# Mutating an antibody Fv against an ArsR-type helix-turn-helix protein

The target, an HTH arsR-type domain-containing protein: MSSTESPDLTRMRQSADEAGRLLKALGNPDRLLLLCLLSQGESHVGGLEERLGIGQPTLSQQLGVLRREGLVETRKDGKQVYYRISSPQALAVIQTLYRLYCAEDGQ

The starting antibody Fv: VH: EVQLVESGGGLVQPGGSLRLSCAASGFNLRYYRIHWVRQAPGKGLEWVASIFRFLDLTYYADSVKGRFTISADTSKNTAYLQMNSLRAEDTAVYYCARMWTLLFPDEDYWGQGTLVTVSS VL: DIQMTQSPSSLSASVGDRVTITCRASQSSSKFLAWYQQKPGKAPKLLIYSTSSLASGVPSRFSGSRSGTDFTLTISSLQPEDFATYYCQQILLESVTFGQGTKVEIK

Backbone model:
Amino acid sequence: MSSTESPDLTRMRQSADEAGRLLKALGNPDRLLLLCLLSQGESHVGGLEERLGIGQPTLSQQLGVLRREGLVETRKDGKQVYYRISSPQALAVIQTLYRLYCAEDGQ
Amino acid sequence: EVQLVESGGGLVQPGGSLRLSCAASGFNLRYYRIHWVRQAPGKGLEWVASIFRFLDLTYYADSVKGRFTISADTSKNTAYLQMNSLRAEDTAVYYCARMWTLLFPDEDYWGQGTLVTVSS
Amino acid sequence: DIQMTQSPSSLSASVGDRVTITCRASQSSSKFLAWYQQKPGKAPKLLIYSTSSLASGVPSRFSGSRSGTDFTLTISSLQPEDFATYYCQQILLESVTFGQGTKVEIK
């Protein structure tokens, strides 16, 4: 019995590590805003830069973090690279944050 | 309950101006993109403009750039479409909409539409 | 901008028939492709989002799929209430595009 480790405890530790990594990736206002926008439509880098006022190299660095953490993915369309959200977990967290901070009835 | 109600449609002569309103209730318009979509009689849907007031982002279809201006007054929870230099081809029912997103895919809301007729 | 060509422009079918509508998109993302139904005198209603996900309250006889650049809306067994015009939609952050529409007539 002592040799039988609880699968629930092992899974809980792994889940906590994954959640912590996700929360670290989301813990930046620029990255939260980028994900909010990308939940509403795909966009290329130029469109994000022009409209948000987040200049290079900061914009590329923040998109790089999101891509390395698996929160966004890309597709090519001619000369343009379009970004889109690829993480269901990130969407769920951002949805919760949106309801807490941006919902009229939640205030 | 979420509602969008368009108003301000009517008859106007070519070259004239008209302002449409989209009154929102049941949500804070500041935090959601609002779109205008038009439909000419017997024709398909054509997206016209959108606003995301939270980040002050506006976008326009090429067919209306320079003539139409989308705006919003968050204190009145209302979006507007200012239409200038109107042409006969602008005749349509104009809808405002809060369209689905990846964050809220089940939240897709449209108003009833308001008719704009541009003729002599 | 994404160009979308929807076919056919109209069709006539009997109750119980399988109906297929195709939307060809020159550049498209499965995450932001949707199908709308519009009945005469009414605003459009979302049927399918992200290529294949049913919107809330939509009957299971509606389905969506993708093969290459072709996106398909299928009605497996046409019902009298399915008389309507159907539009595909593609969303970019900077623009929204609708297909030309397909009018489905029932006898």
């Amino acid at each position: 019995m002592s040799s039988t480790e609880s699968p629930d405890l092992t899974r809980m530790r792994q889940s906590a590590d994954e959640a912590g990594r996700l929360l670290k990736a989301l813990g930046n206002p620029d990255r939260l805003l980028l994900l909010c926008l990308l939940s509403q439509g795909e966009s290329h880098v130029g469109g994000l830069e022009e409209r948000l006022g987040i200049g290079q190299p900061t914009l590329s660095q923040q998109l790089g973090v999101l891509r390395r953490e698996g929160l966004v993915e890309t597709r090519k369309d001619g000369k343009q690279v379009y970004y889109r959200i690829s993480s269901p977990q990130a969407l769920a967290v951002i949805q919760t944050l949106y309801r807490l901070y941006c919902a009229e009835d939640g205030q | 309950e979420v509602q969008l109600v368009e108003s301000g449609g009517g008859l106007v002569q070519p070259g004239g101006s008209l302002r449409l309103s989209c009154a929102a209730s049941g949500f804070n318009l500041r935090y959601y993109r609002i779109h205008w979509v038009r439909q000419a009689p017997g024709k398909g849907l054509e997206w016209v403009a959108s606003i995301f007031r939270f980040l002050d982002l506006t976008y326009y279809a090429d067919s209306v750039k320079g003539r139409f201006t989308i705006s919003a007054d968050t204190s009145k929870n209302t979006a507007y479409l200012q239409m200038n230099s109107l042409r006969a081809e602008d005749t349509a029912v104009y809808y405002c909409a809060r369209m689905w997103t990846l964050l809220f895919p089940d939240e897709d809301y449209w108003g009833q539409g308001t008719l704009v007729t541009v003729s002599s | 901008d994404i160009q979308m060509t929807q076919s056919p422009s109209s069709l006539s079918a009997s109750v119980g028939d399988r109906v297929t509508i195709t939307c060809r998109a020159s550049q498209s993302s499965s995450k932001f492709l949707a199908w709308y139904q519009q009945k005469p005198g009414k605003a459009p209603k979302l049927l399918i989002y992200s290529t294949s996900s049913l919107a809330s309250g939509v009957p299971s006889r509606f389905s969506g799929s993708r093969s290459g650049t072709d996106f398909t809306l299928t009605i497996s067994s046409l019902q009298p209430e399915d008389f309507a015009t159907y539009y595909c939609q593609q969303i970019l952050l900077e623009s929204v595009t609708f297909g030309q529409g397909t009018k489905v007539e029932i006898k």

The site joins two helical stretches of the target, L33 to Q40 and L91 to A103, with R51 on another helix and the strands carrying E42, R75 and R84. The heavy chain mostly covers the helices, and the light chain the strands. Binder residues are prefixed H: or L:, target residues have no prefix, and numbering runs sequentially along each chain.

All structures and outcomes here come from prediction, and no binding was measured. Each trial is compared with the working design, the best one so far.

## The Y98 helix and its surroundings

Does H:F52Y/H:F104H leave predicted binding intact? No, it impairs it severely. H:F52 lies against C36, L37 and Q40, and H:F104 against Q95, Y98 and R99. The variant has no reliable pose, so its contacts cannot explain the loss. Both mutations add polarity to greasy contacts, which may be costly, and neither is kept.

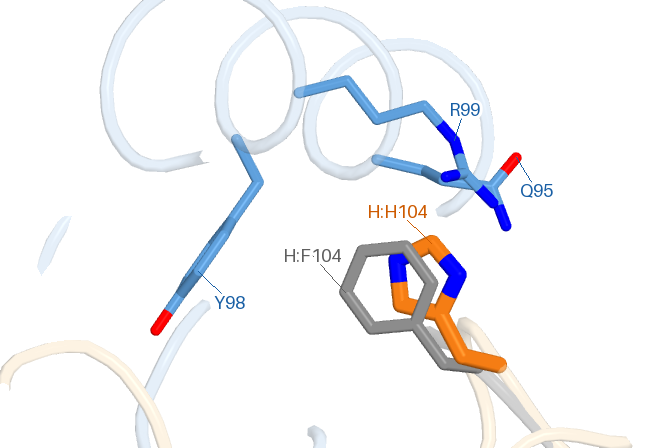
H:F104H laid onto the earlier pose beside Q95, Y98 and R99, with the old side chain gray, the new one orange and target residues blue. In every panel, a dashed line is a polar contact in that particular model; the text goes by what most predictions agree on, which may be fewer bonds.

True or false: with H:E107Y/L:S28T, the binder is predicted to bind less well than the starting design. True, much less well. H:E107 only grazes R99, and L:S28 only grazes R75. The variant cannot be placed with confidence, and such faint original contacts do not account for the drop. The starting design stays.

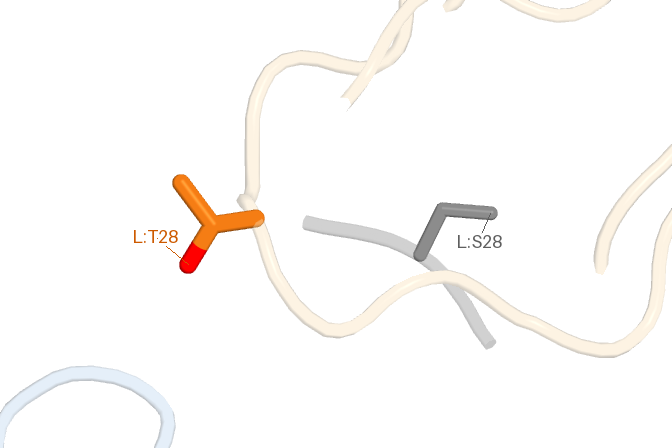
L:S28T laid onto the earlier pose, with no target residue near enough to draw.

Could H:F52W/H:T101N weaken the interaction? Unlikely; it is predicted to strengthen it. In CDR-H2, tryptophan keeps the phenylalanine's contacts with C36, L37 and Q40 and also reaches Y98, while H:N101 rests on Q40 as the threonine did. H:F54 settles against Y98 and C102, although H:Y32 leaves Y98 and H:L55 leaves L33. The larger ring may bridge the two helices better, but the mutations are not separated. This becomes the working design.

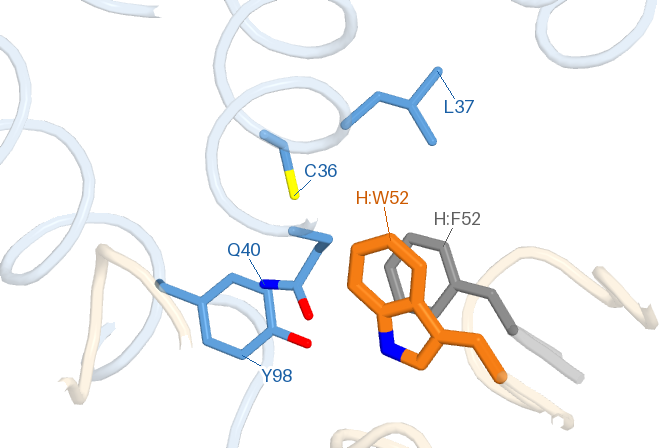
H:F52W with target residues C36, L37, Q40 and Y98.

## R51 and the edges of the site

Is H:Y59Q/L:S28Q predicted to strengthen or weaken binding? Neither; it stays about the same. Glutamine at H:59 gives up the tyrosine's hydrogen bond and packing with R51, but L:L93 picks up contact with that arginine, perhaps compensating. L:28 bonds to R75 through its backbone, which either side chain permits. The pair is not kept.

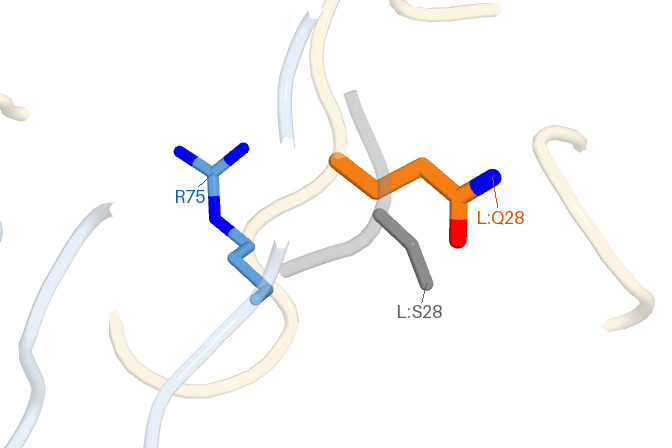
L:S28Q with target residue R75.

Where does H:F104I/L:K31N land relative to the working design? On par in predicted binding. Isoleucine at H:104, in CDR-H3, loses Q95 and R99 but holds on to Y98, suggesting that a smaller hydrophobe can serve here. L:K31 only brushes R84, I85 and S86, and asparagine brushes just R84. The working design stands.

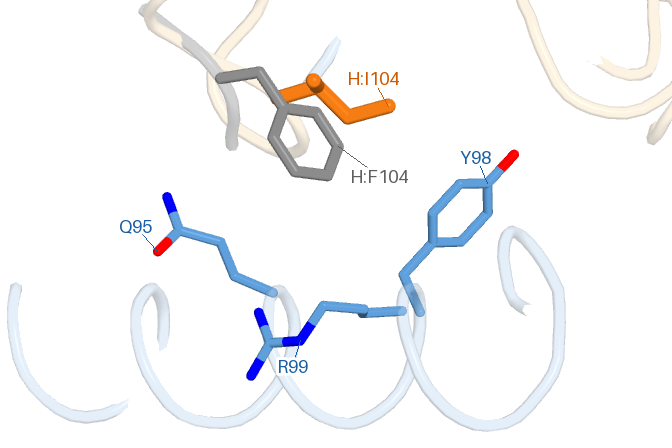
H:F104I with target residues Q95, Y98 and R99.

Does H:Y31R/H:Y59E leave predicted binding intact? Yes, and it improves it. In CDR-H1, arginine gives up the tyrosine's packing on Y98 but keeps the backbone hydrogen bond to it, stays against C102 and A103, and adds a hydrogen bond to the C102 backbone. A positive side chain generally suits the exposed carbonyls at a helix's end. Meanwhile H:E59 replaces the tyrosine's hydrogen bond and packing on R51 with a salt bridge. Either change could help, and both are carried forward.

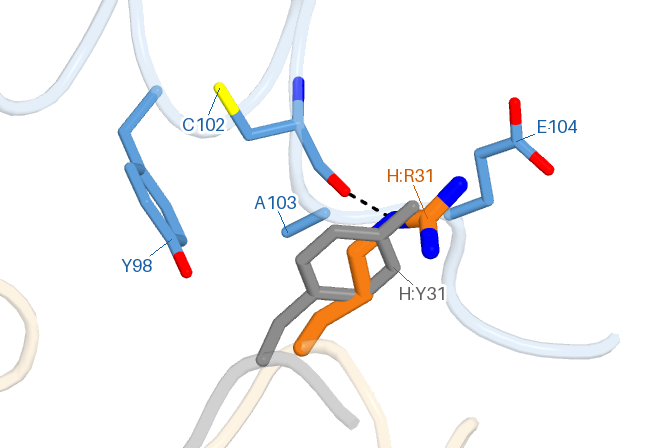
H:Y31R with target residues Y98, C102, A103 and E104.

True or false: with H:G26A/L:E94D, predicted binding falls below that of the working design. False; it holds about level. H:G26 has no stable contact, and alanine merely skims G106. L:E94 lies against R51, which the shorter aspartate hardly reaches. The retained charge may soften that loss. Neither mutation is adopted.

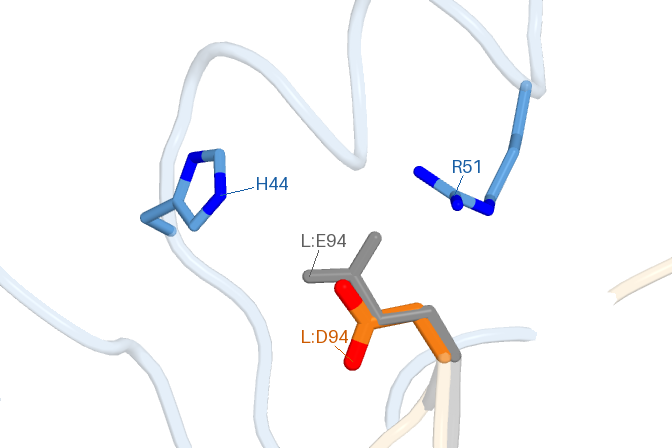
L:E94D with target residues H44 and R51.

## The stretch from S39 to E42

Could H:W52R/L:F32L weaken the interaction? Yes, it is predicted to weaken it greatly. H:W52, which in the working design also hydrogen-bonds to Y98, gives way to an arginine that touches L37 and bonds to Q40 but abandons C36 and Y98. In CDR-L1, L:F32 covers S39 through E42, whereas leucine reaches only G41. Losing both broad rings plausibly leaves the interface poorly filled, and the pair is dropped.

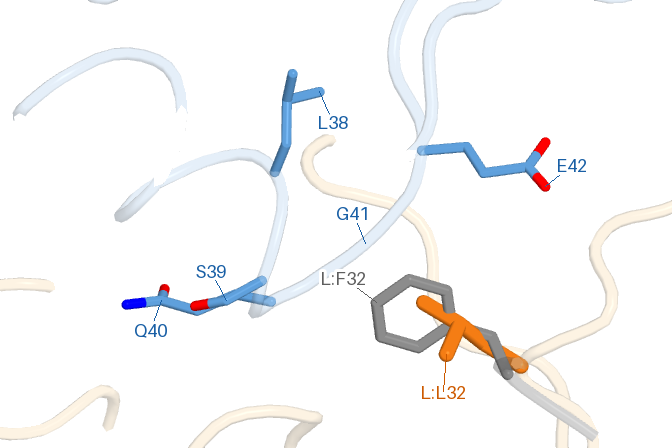
L:F32L with target residues L38, S39, Q40, G41 and E42.

Is H:E59Y/L:F32E predicted to strengthen or weaken binding? Neither; it changes little. Restoring H:Y59 trades the R51 salt bridge for packing. L:E32 loses the ring's contacts and sits near the like-charged E42, but forms a salt bridge with R84, so gains and losses may cancel. Evidently the model can do without a ring at L:32, which hints that H:W52R contributed to the previous drop. Nothing is carried forward.

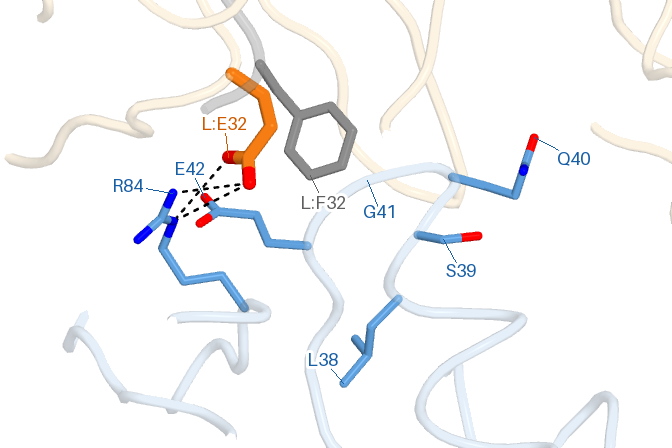
L:F32E with target residues S39, Q40, G41, E42 and R84.

Where does H:N101T/L:S29L land relative to the working design? Below it, with weaker predicted binding. H:N101 both packs against and hydrogen-bonds to Q40, while threonine only grazes it and S39. Leucine at L:29 touches E42 but cannot replace the serine's hydrogen bond. H:W52 also loses hold of Y98. The lost polar pairings may explain the decline, and the working design stays.

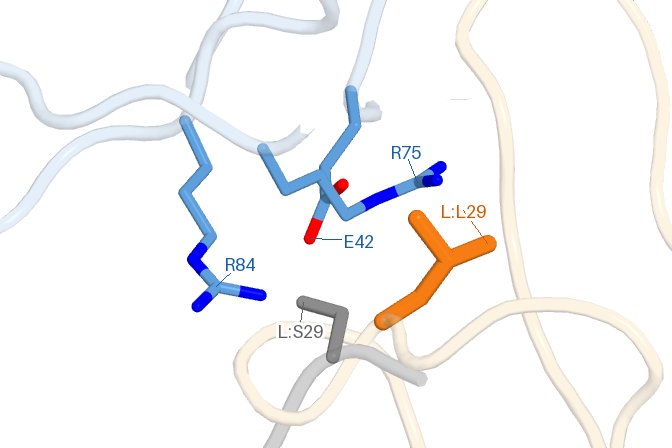
L:S29L with target residues E42, R75 and R84.

Does H:R31P/H:L102M leave predicted binding intact? Yes, essentially untouched. Proline loses the arginine's bond to the C102 backbone, yet keeps the backbone bond to Y98 and packs against Y98, C102 and A103, so the charge seems dispensable. Methionine preserves the leucine's backbone pairing with S39 and its packing on S39 and L91, while a backbone bond to Q95 passes to H:L103. The pair is not taken up.

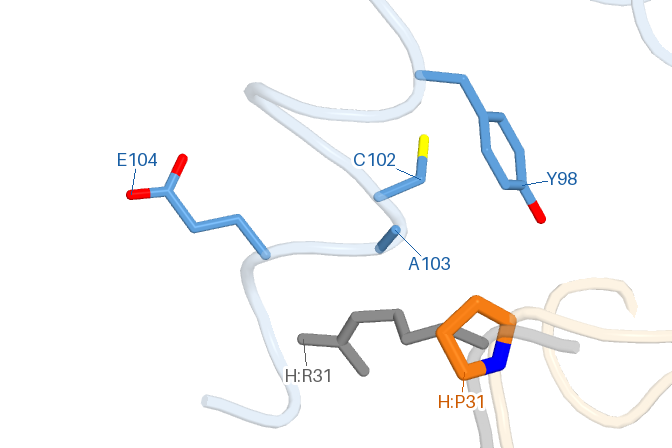
H:R31P with target residues Y98, C102, A103 and E104.

## The light chain and the target's strands

True or false: with H:W52N/L:E94Y, the binder is predicted to bind less well than the working design. True, and by a wide margin. Asparagine at H:52 makes no lasting contact where tryptophan spanned C36, Q40 and Y98. Tyrosine at L:94 keeps the glutamate's contact with R51, adds H44 and hydrogen-bonds to Y82. The vacated tryptophan site is the likelier cause, though losing an acid beside R51 could also matter. Both are discarded.

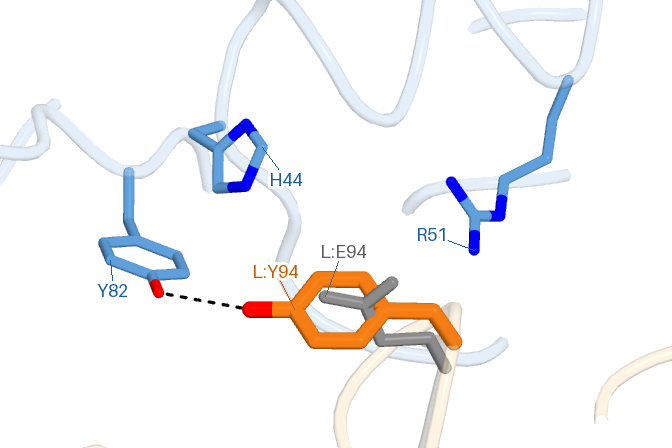
L:E94Y with target residues H44, R51 and Y82.

Could L:S28Y/L:L92Y weaken the interaction? Unlikely; predicted binding stays similar. L:Y28 makes backbone hydrogen bonds to R75 and R84, which the serine only skimmed, with no evident benefit. In CDR-L3, L:Y92 rests on E42 and Y82 just as leucine did, so the extra bulk seems to add little. The working design is unchanged.

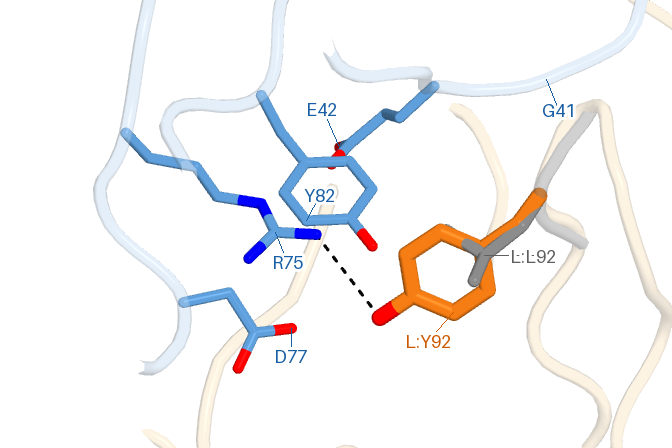
L:L92Y with target residues G41, E42, R75, D77 and Y82.

Is H:F104D/L:L92N predicted to strengthen or weaken binding? It is predicted to weaken it. Aspartate scarcely reaches Y98, where the phenylalanine packed, and H:W52 loses Y98 too. Asparagine at L:92 gives up the packing on E42 and Y82 and only brushes Q40 through E42. Small polar side chains probably cover these surfaces poorly, though the blame cannot be divided. Neither is kept.

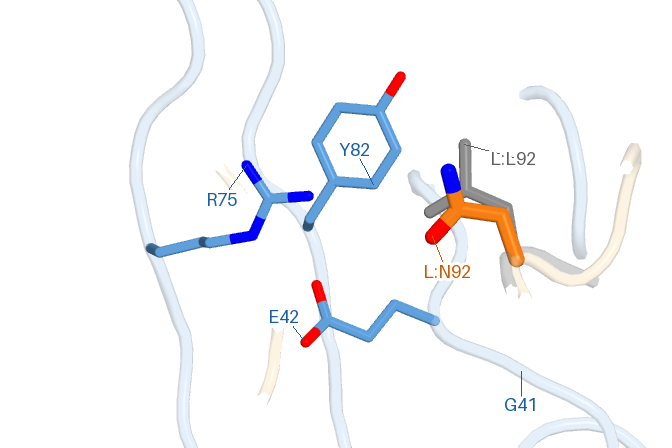
L:L92N with target residues G41, E42, R75 and Y82.

Where does L:F32Y/L:I91L land relative to the working design? Above it, with stronger predicted binding. Tyrosine at L:32 gives up packing on S39 and Q40, keeps G41 and E42, adds R84, and hydrogen-bonds to the backbones of L38 and I85. L:K31 and H:L102 also gain contact with I85, while L:Q27 leaves D77 and L:S29 loses a hydrogen bond to E42. Since L:91 only skims the target with either residue, the new hydroxyl is the likelier source of the gain. Both are kept.

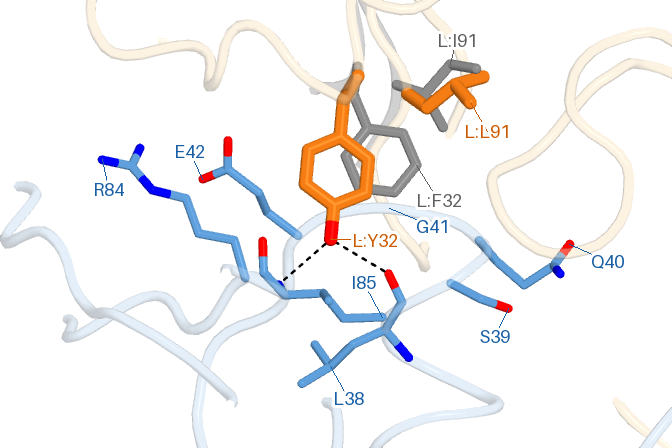
L:F32Y/L:I91L with target residues L38, S39, Q40, G41, E42, R84 and I85.

## The interface as a whole

The best design carries H:Y31R/H:F52W/H:Y59E/H:T101N and L:F32Y/L:I91L. It has a confidently modelled interface and is predicted to bind far better than the start.

Its sequence: VH: EVQLVESGGGLVQPGGSLRLSCAASGFNLRRYRIHWVRQAPGKGLEWVASIWRFLDLTEYADSVKGRFTISADTSKNTAYLQMNSLRAEDTAVYYCARMWNLLFPDEDYWGQGTLVTVSS VL: DIQMTQSPSSLSASVGDRVTITCRASQSSSKYLAWYQQKPGKAPKLLIYSTSSLASGVPSRFSGSRSGTDFTLTISSLQPEDFATYYCQQLLLESVTFGQGTKVEIK

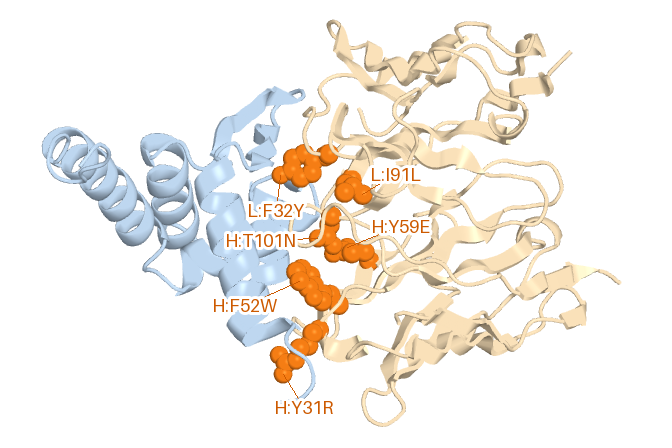
The final complex, with the target pale blue, the binder pale orange and side chains that differ from the start as orange spheres.

What does this target want from a binder? With the caution that every mutation was tried in a pair, the predictions favor hydrophobic cover around Y98: tryptophan at H:52 reaching across to C36 and Q40, supported by H:F54, H:L103 and a nonpolar residue at H:104. They favor asparagine at H:101 facing Q40, tyrosine at L:32 bonding to the L38 and I85 backbones, and leucine or tyrosine at L:92. Backbone pairing of H:L102 with S39 and L:L93 with E42 is present from start to finish.

The edges appear more forgiving. H:E59 and L:E94 form salt bridges with R51 in the final model, though tyrosine also serves at H:59, and H:31 accepts arginine or proline.

The predictions argue against tyrosine, arginine or asparagine at H:52, histidine or aspartate at H:104, asparagine at L:92, and removing the hydrogen bonds to Q40 and E42 together. The H:E107Y/L:S28T result warns that even residues with little contact cannot be assumed safe to change.